The starting design here was a nanobody against the ribonuclease VapC from a Puniceicoccaceae bacterium, and in its modelled pose all three CDR loops touched the target. Nothing was measured: both the structures and the effect of each sequence change came from a structure prediction model and how it rated the interface. Residues are numbered straight along each chain, not by an antibody scheme.

Target, VapC: MEDKRVFVDTNILLAATDTDREHHADAKSFLEGSFSGAWRAFACPQIFREYLVVATRPVKNNGLGLSPAEACGNVETFQKLVQTLSEGPSSQEKLAALILRHNLKGKRIHDANLVATMEAHGLRLLKTYNPQDFRPFAQISLLGHSLNQ
Starting binder: DVQLVESGGGLVQAGGSLRLSCAASGFTFSDHFMYWGRQAPGKGREWVSGISADGSDTAYASSVKGRFTISRDNAKNTLYLQMNNLKPEDTALYYCVKLDLGSPGGRFDDDLFEYWGQGTQVTVSS

Predicted starting complex, target first:
Amino acid sequence: MEDKRVFVDTNILLAATDTDREHHADAKSFLEGSFSGAWRAFACPQIFREYLVVATRPVKNNGLGLSPAEACGNVETFQKLVQTLSEGPSSQEKLAALILRHNLKGKRIHDANLVATMEAHGLRLLKTYNPQDFRPFAQISLLGHSLNQ
Amino acid sequence: DVQLVESGGGLVQAGGSLRLSCAASGFTFSDHFMYWGRQAPGKGREWVSGISADGSDTAYASSVKGRFTISRDNAKNTLYLQMNNLKPEDTALYYCVKLDLGSPGGRFDDDLFEYWGQGTQVTVSS
């Protein structure tokens, strides 16, 4: 069987960073598996920007309270563990189609951009701890803790 | 200190079976992805099979899929590899491997390491 190719949501990277988050062990194990070659993990520039925002936010506001140097260093490490996909003209075209099809507005367009990027690169699997954010997008399969479902 | 101790290797005829074990200590075994690698004489290391921390996800190299089964017992801190229908090309020194991603939670860390056991020899005669 082909290697699983899995796009990761920002909350996977946040959970892997923070030992106190609910899914820490699952997220860390998934990234370890990706580095080993057991499966292939993917992200895009939007995911890393979102990580930096939350990672530098105060802990009292559900952030990680990291310094800019620490947060940027973590992104460099993640980029060794996952493959970064481009956000180019093809993904922009697919985003417009998703916005019109689902009548999307506001911040929901950020989630649609992840789906559009996945489509532009032929990815169907999205690992996330917030599957409700992606329910309208039937073209992708949502994975929580297990990659076999 | 991380310690990985493999056992269960030996000499077996083609078509036979062996079960490898890896006793792990010095870290929280149940929090980590684990995998088996092997190295035949004069060759580079080959990734064989891996398993997620809770055991729910497994992966296999195409050369062993259908013949080998990886499992773990988190209560005993032990990783297993059941090897069936062994072939001469499976002859190798087998290692269990633990990755160290460093501490991304608040550390500027760009070095990733692998911990390998000393290995257990599997020799398959024709």

In CDR1, the binder's F33 lay against the target's S29, E32, G33, S36, A38 and W39, while H32 hydrogen-bonded to E32. In CDR2, D57 hydrogen-bonded to S146 and to the backbone of L147. CDR3 set L99 and L101 on the helix around E32 and F35, with P104 near N74. Each variant below was built on the incumbent, meaning the best design up to that point.

The first variant combined F33Y (CDR1), D57E (CDR2) and E114A (CDR3). It was strongly disfavored by the calculation, so the starting design stayed the incumbent. F33 had covered the S29 to W39 patch and D57 had held S146 and L147, whereas E114 had no steady contact. The model no longer placed the variant with confidence, so there are no new contacts to compare and no way to tell which substitution did the harm.

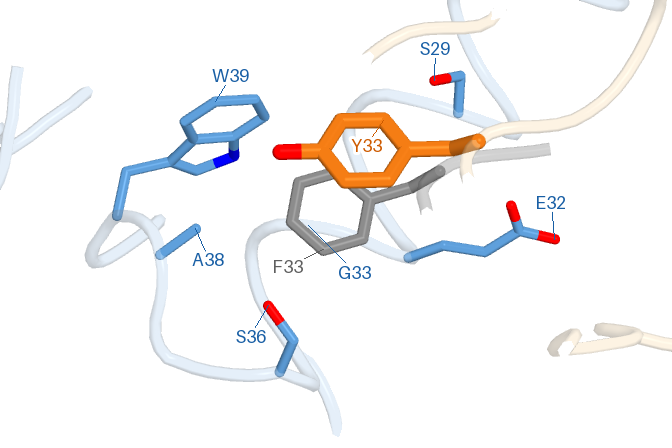
Close-up of F33Y, with the old side chain in gray, the new one in orange and target residues S29, E32, G33, S36, A38 and W39 in blue. Here and below, any dashes link polar atoms that lie close in one sampled model; a bond that most other predictions lack is treated as absent in the text.

Next came P104->L alone, in the middle of CDR3. Predicted binding was stronger, and this variant became the incumbent. The proline had offered only a hydrogen bond from its backbone to the target's N74. The leucine side chain instead lay against A16, T77 and F78. The likely reason is that a flexible, greasy side chain suits this largely nonpolar spot.

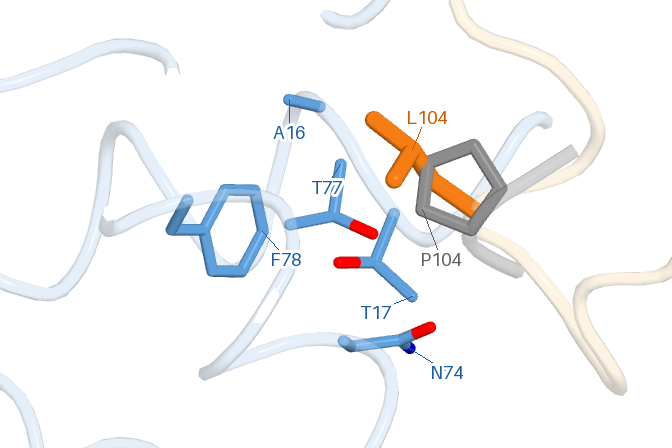
Close-up of P104L beside target residues A16, T17, N74, T77 and F78.

F33->A, again a single substitution, was strongly disfavored by the calculation, and the incumbent stayed. Phenylalanine had touched six target residues, from S29 to W39. With alanine there, the model lost its confident placement of the binder. Presumably the loss of a large aromatic side chain left too little to hold CDR1 on the patch.

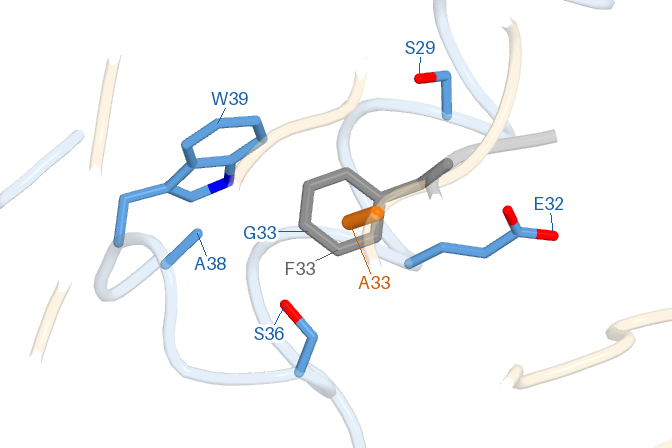
Close-up of F33A at target residues S29, E32, G33, S36, A38 and W39.

R107->S and F108->L, neighbors in CDR3, were tried together. The calculation saw essentially no difference, and neither was carried forward. R107 had no steady contact before, and S107 had none after. F108 had rested on the target's G73, a contact that leucine mostly gave up. A single touch on a glycine was probably worth little to begin with.

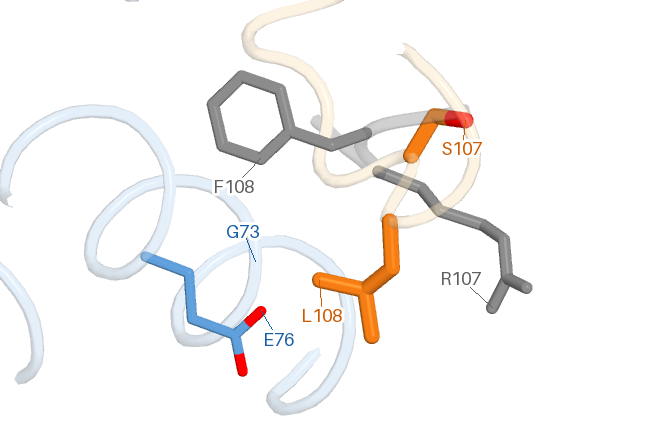
Close-up of F108L and R107S near target residues G73 and E76, with the old binder laid onto the new pose.

The next variant carried S52->A in CDR2 plus L99->I and F108->Y in CDR3. It was favored by the calculation, and all three substitutions went into the new incumbent. I99 kept the same target neighbors as L99 (E32, F35 and S36), and A52 kept the same marginal contact with S29 and W39. Y108 let go of G73, while the unchanged E114 now touched F35. These shifts are too small to explain the gain, and the three substitutions can't be separated here.

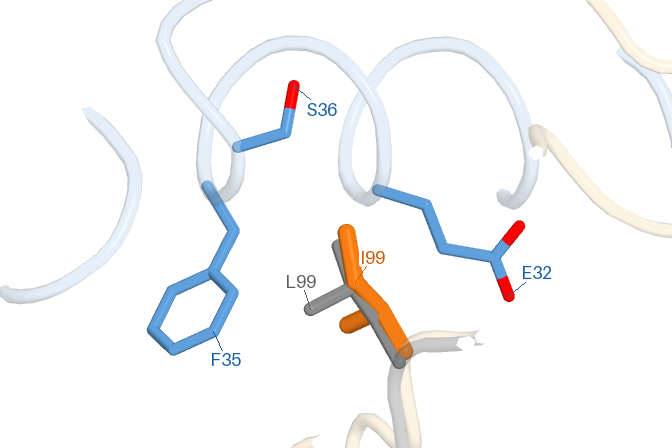
Close-up of L99I beside target residues E32, F35 and S36.

F33->A came up again, this time with A52->L and D57->L. Predicted binding was far weaker, and the incumbent held. The model had no confident placement, so the new side chains can't be assigned contacts. D57 had been hydrogen-bonding to S146, N148 and the backbone of L147, which a leucine side chain cannot do. Since F33->A alone had already been strongly disfavored in an earlier background, this result says little about the other two.

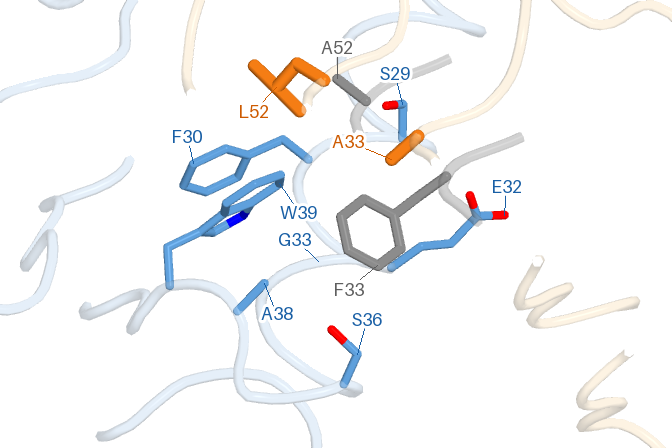
Close-up of F33A and A52L near target residues S29, F30, E32, G33, S36, A38 and W39.

F33->Y, Y35->F and I99->T formed the next variant, which was strongly disfavored by the calculation and dropped. All three positions face the same helix: F33 across S29 to W39, Y35 on S36, and I99 on E32, F35 and S36. Confidence in the pose was lost again. Threonine is more polar than isoleucine, which may have hurt beside F35, but the blame can't be divided.

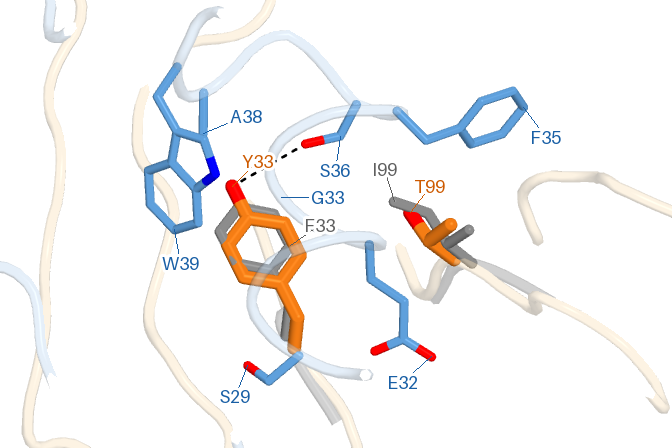
Close-up of F33Y and I99T with target residues S29, E32, G33, F35, S36, A38 and W39.

Y35->A and D57->Y together left predicted binding much weaker, and the incumbent stayed. This time the pose survived. A35 lost the contact with S36, and W47, an unchanged framework residue, lost its hydrogen bonds to S36. Y57 lay against K4, W39 and L147 but made none of the hydrogen bonds D57 had made to S146, N148 and the L147 backbone. Trading those polar contacts for an aromatic surface probably didn't pay, though the loss at Y35 is mixed in.

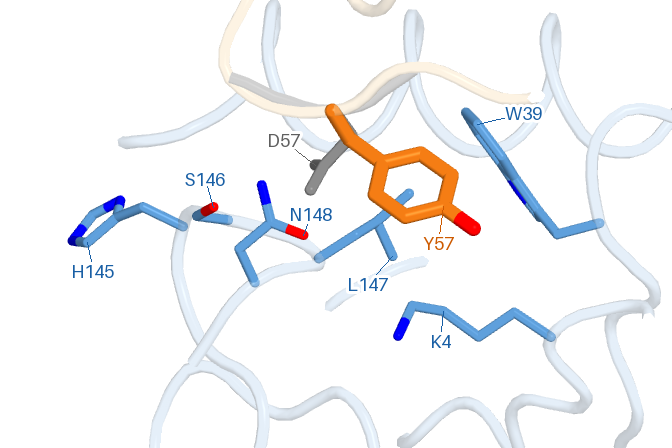
Close-up of D57Y beside target residues K4, W39, H145, S146, L147 and N148.

A53->G, a lone CDR2 substitution, made no real difference to the calculation and was not kept. The contact at this position was a hydrogen bond from the binder's backbone to S29, and it was still there with glycine. That fits the result, since alanine's small side chain had not been contributing a listed contact. The neighboring D54 did end up near the target's D26, a like-charge pairing with no visible cost.

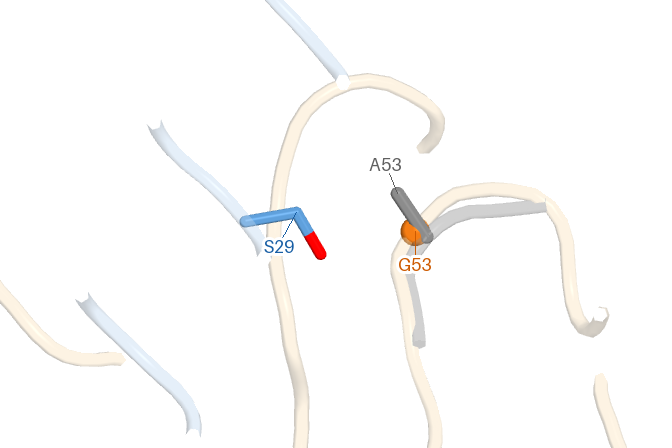
Close-up of A53G beside target residue S29.

D111->Y in CDR3 was also neutral, and the incumbent went on unchanged. Neither D111 nor Y111 had a steady contact with the target. Small changes appeared elsewhere: L104 touched A16 and regained a backbone hydrogen bond to N74, while W47 lost one to the backbone of S36. The simplest reading is that this side chain sits outside the working interface.

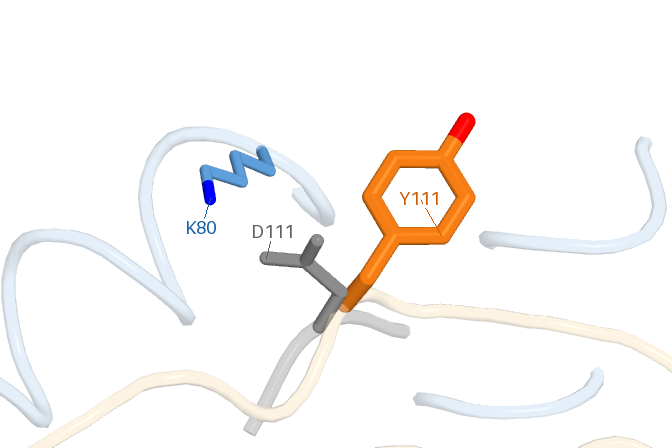
Close-up of D111Y near target residue K80.

F33->K was paired with A52->Y. The pair was strongly disfavored by the calculation and not carried forward. F33 had its usual broad contact with S29 through W39, and A52 only grazed S29 and W39. The new pose was not confident. A charged lysine is probably a poor stand-in for an aromatic ring beside A38 and W39, but A52->Y may have contributed.

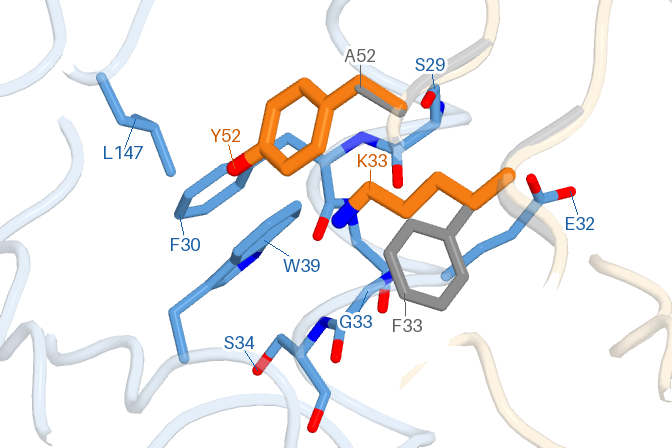
Close-up of F33K and A52Y, the variant laid onto the earlier design's pose, with target residues S29, F30, L31, E32, G33, S34, W39 and L147.

F33->H with D109->N gave much weaker predicted binding, so the incumbent remained. D109 had no steady contact to lose, whereas F33 had the whole patch. Once more the model could not settle on a pose. Histidine keeps a ring, but a smaller and more polar one, which may not fill the same space. Strictly, the two substitutions were not separated.

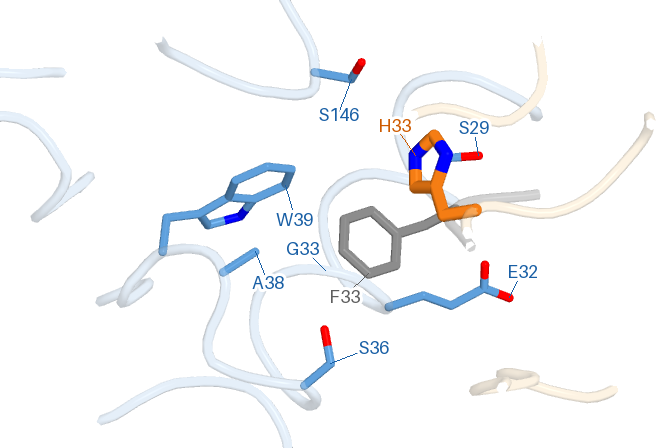
Close-up of F33H with target residues S29, E32, G33, S36, A38, W39 and S146.

A53->F in CDR2 and G105->L in CDR3 came together. Predicted binding was stronger, and both entered the new incumbent. F53 kept the backbone hydrogen bond to S29 and added side-chain contact with A25, D26, S29 and H145. L105 made only marginal contact with A16, T17 and T19, much as G105 had with T17 and N74. The new aromatic surface is the likelier source of the gain, but L105 was never tested apart from it.

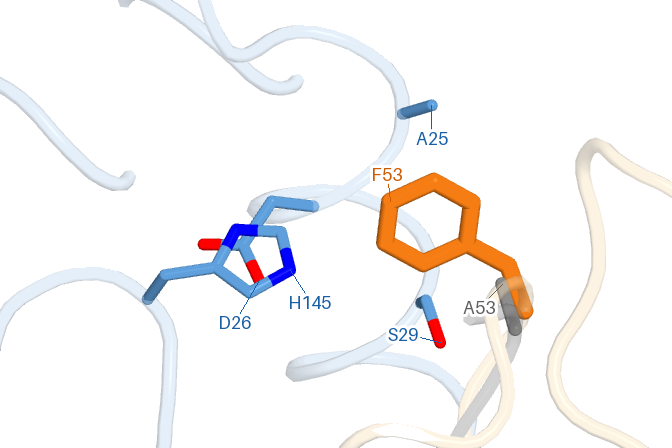
Close-up of A53F beside target residues A25, D26, S29 and H145.

L104->S, on its own, was disfavored by the calculation, and L104 stayed. The leucine had lain against T77 and F78, with its backbone hydrogen-bonded to N74. Serine had no steady contact at all. A short polar side chain probably can't replace leucine's nonpolar contact with F78, which agrees with the earlier gain from P104->L.

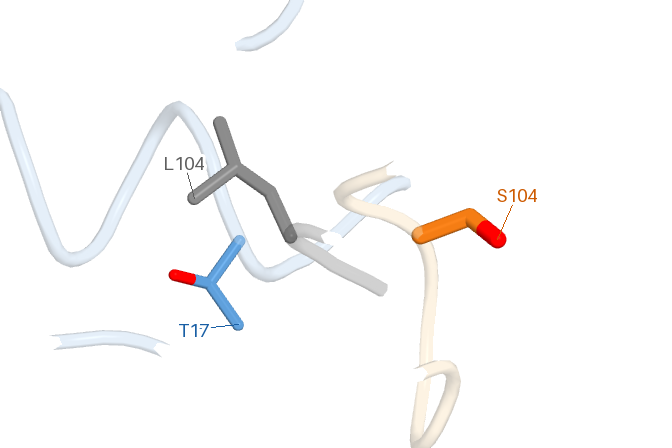
Close-up of L104S near target residue T17, with the old binder laid onto the new pose.

H32->Y, F53->A and D57->Q made up the next variant. It was strongly disfavored by the calculation, leaving the incumbent in place. Y32 lost H32's hydrogen bond to E32 and only grazed K28, S29 and E32. A53 kept the backbone bond to S29 but gave up the aromatic contacts. Q57 touched W39 and L143 without the hydrogen bonds D57 had made to S146 and the L147 backbone. Three losses at once fit a large drop, but their shares are unknown.

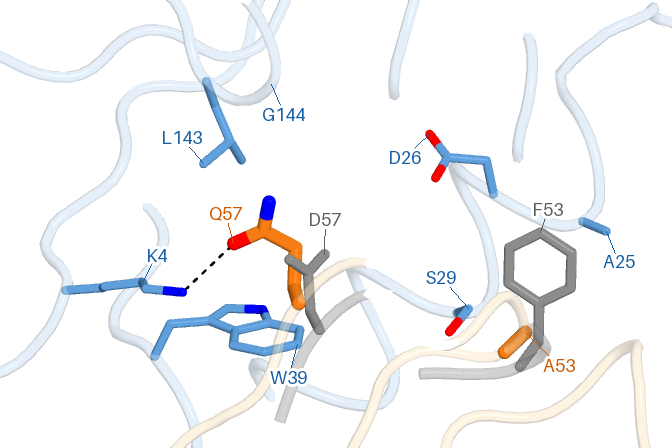
Close-up of D57Q and F53A with target residues K4, A25, D26, S29, W39, L143 and G144.

I99->L reversed one earlier substitution by itself. Predicted binding was weaker, and I99 was retained. Leucine still touched E32 and F35 but lost S36, and E114 lost its contact with F35. The two side chains are equally greasy and similar in size, so the difference is probably one of shape.

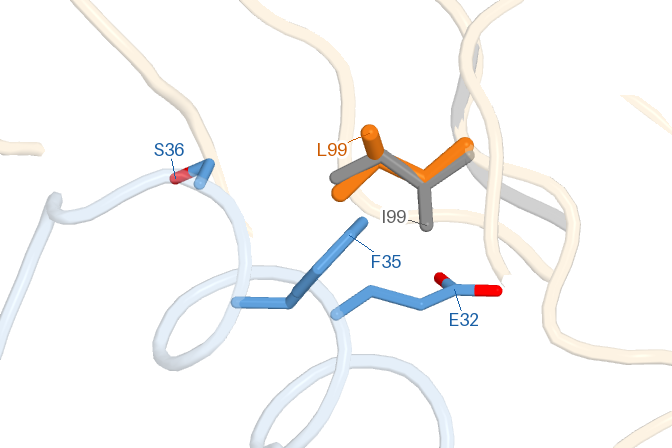
Close-up of I99L beside target residues E32, F35 and S36.

L101->Q and D111->E, both in CDR3, were strongly disfavored by the calculation, and the incumbent stayed. L101 had sat against L31, E32 and L81, while D111 had touched nothing steadily. The model lost its confident pose. Putting a polar amide beside L31 and L81 is the likelier problem, given that D111->Y had been neutral, but L101->Q was not tested alone.

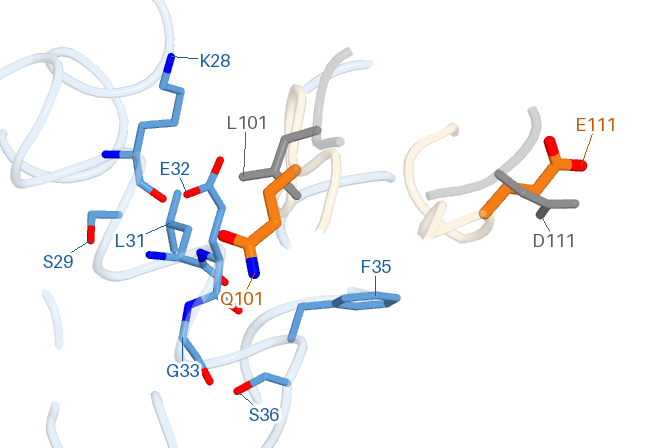
Close-up of L101Q and D111E, the variant laid onto the earlier design's pose, with target residues K28, S29, L31, E32, G33, F35 and S36.

F33->Y, A52->K and L112->V were then combined. Predicted binding was weaker, and none was kept. On paper the contacts looked richer: Y33 held the whole F33 patch and added a hydrogen bond to S36, while K52 formed a salt bridge with D26 and hydrogen-bonded to the backbone of H145. Against that, K52 sat close to K127, another positive charge, and V112 lost L112's contact with T77. The contacts don't settle why the sum was unfavorable.

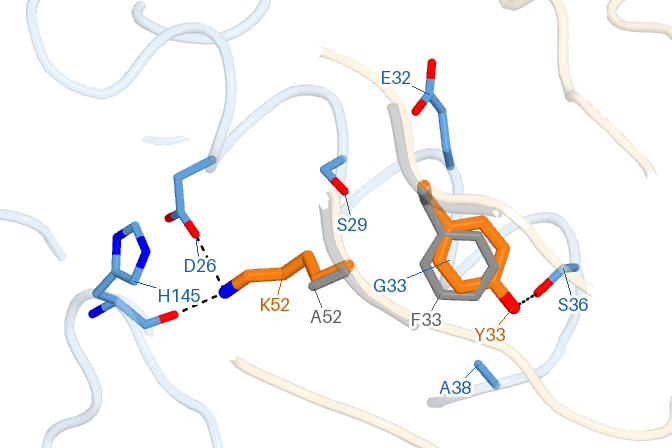
Close-up of F33Y and A52K with target residues D26, S29, E32, G33, S36, A38 and H145.

That left the incumbent with A53->F and G105->L as the best design overall. Relative to the start it carried S52->A, A53->F, L99->I, P104->L, G105->L and F108->Y, and its predicted binding was far stronger.

Best binder: DVQLVESGGGLVQAGGSLRLSCAASGFTFSDHFMYWGRQAPGKGREWVSGIAFDGSDTAYASSVKGRFTISRDNAKNTLYLQMNNLKPEDTALYYCVKIDLGSLLGRYDDDLFEYWGQGTQVTVSS

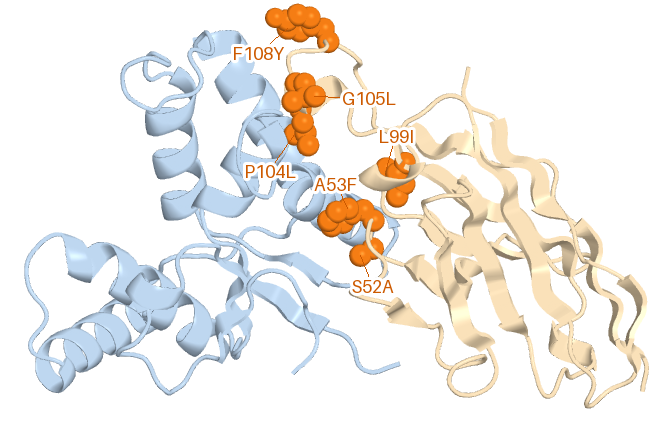
The whole complex, with the target in pale blue, the binder in pale orange and the side chains that differ from the start shown as orange spheres.

As for what this target wants from a binder, the predictions favored a greasy core with a few well-placed polar contacts. Position 33 mattered most clearly. Phenylalanine covered the S29 to W39 patch, alanine failed alone, and every variant with tyrosine, lysine or histidine there lost, though always with other substitutions present. Position 104 called for a nonpolar side chain against T77 and F78: leucine beat both proline and serine in single tests. At 99, isoleucine beat leucine in a direct comparison, and the one variant with threonine did badly.

Position 53 tolerated alanine or glycine, but a large aromatic reaching A25 and H145 looked better, with the caveat that it arrived alongside G105->L. At 57, aspartate is the safe choice for S146 and the L147 backbone: glutamate, leucine, tyrosine and glutamine all appeared in losing variants, never alone. L101 probably needs to stay nonpolar beside L31 and L81. Y35 and H32 are best left alone, on similarly mixed evidence.

The things to avoid are shrinking F33, putting a polar side chain at 104, and counting new hydrogen bonds or salt bridges as proof of improvement. Positions 107, 108 and 111 tolerated the changes tested without other interface substitutions, so they offer room to vary the sequence but little sign of a gain.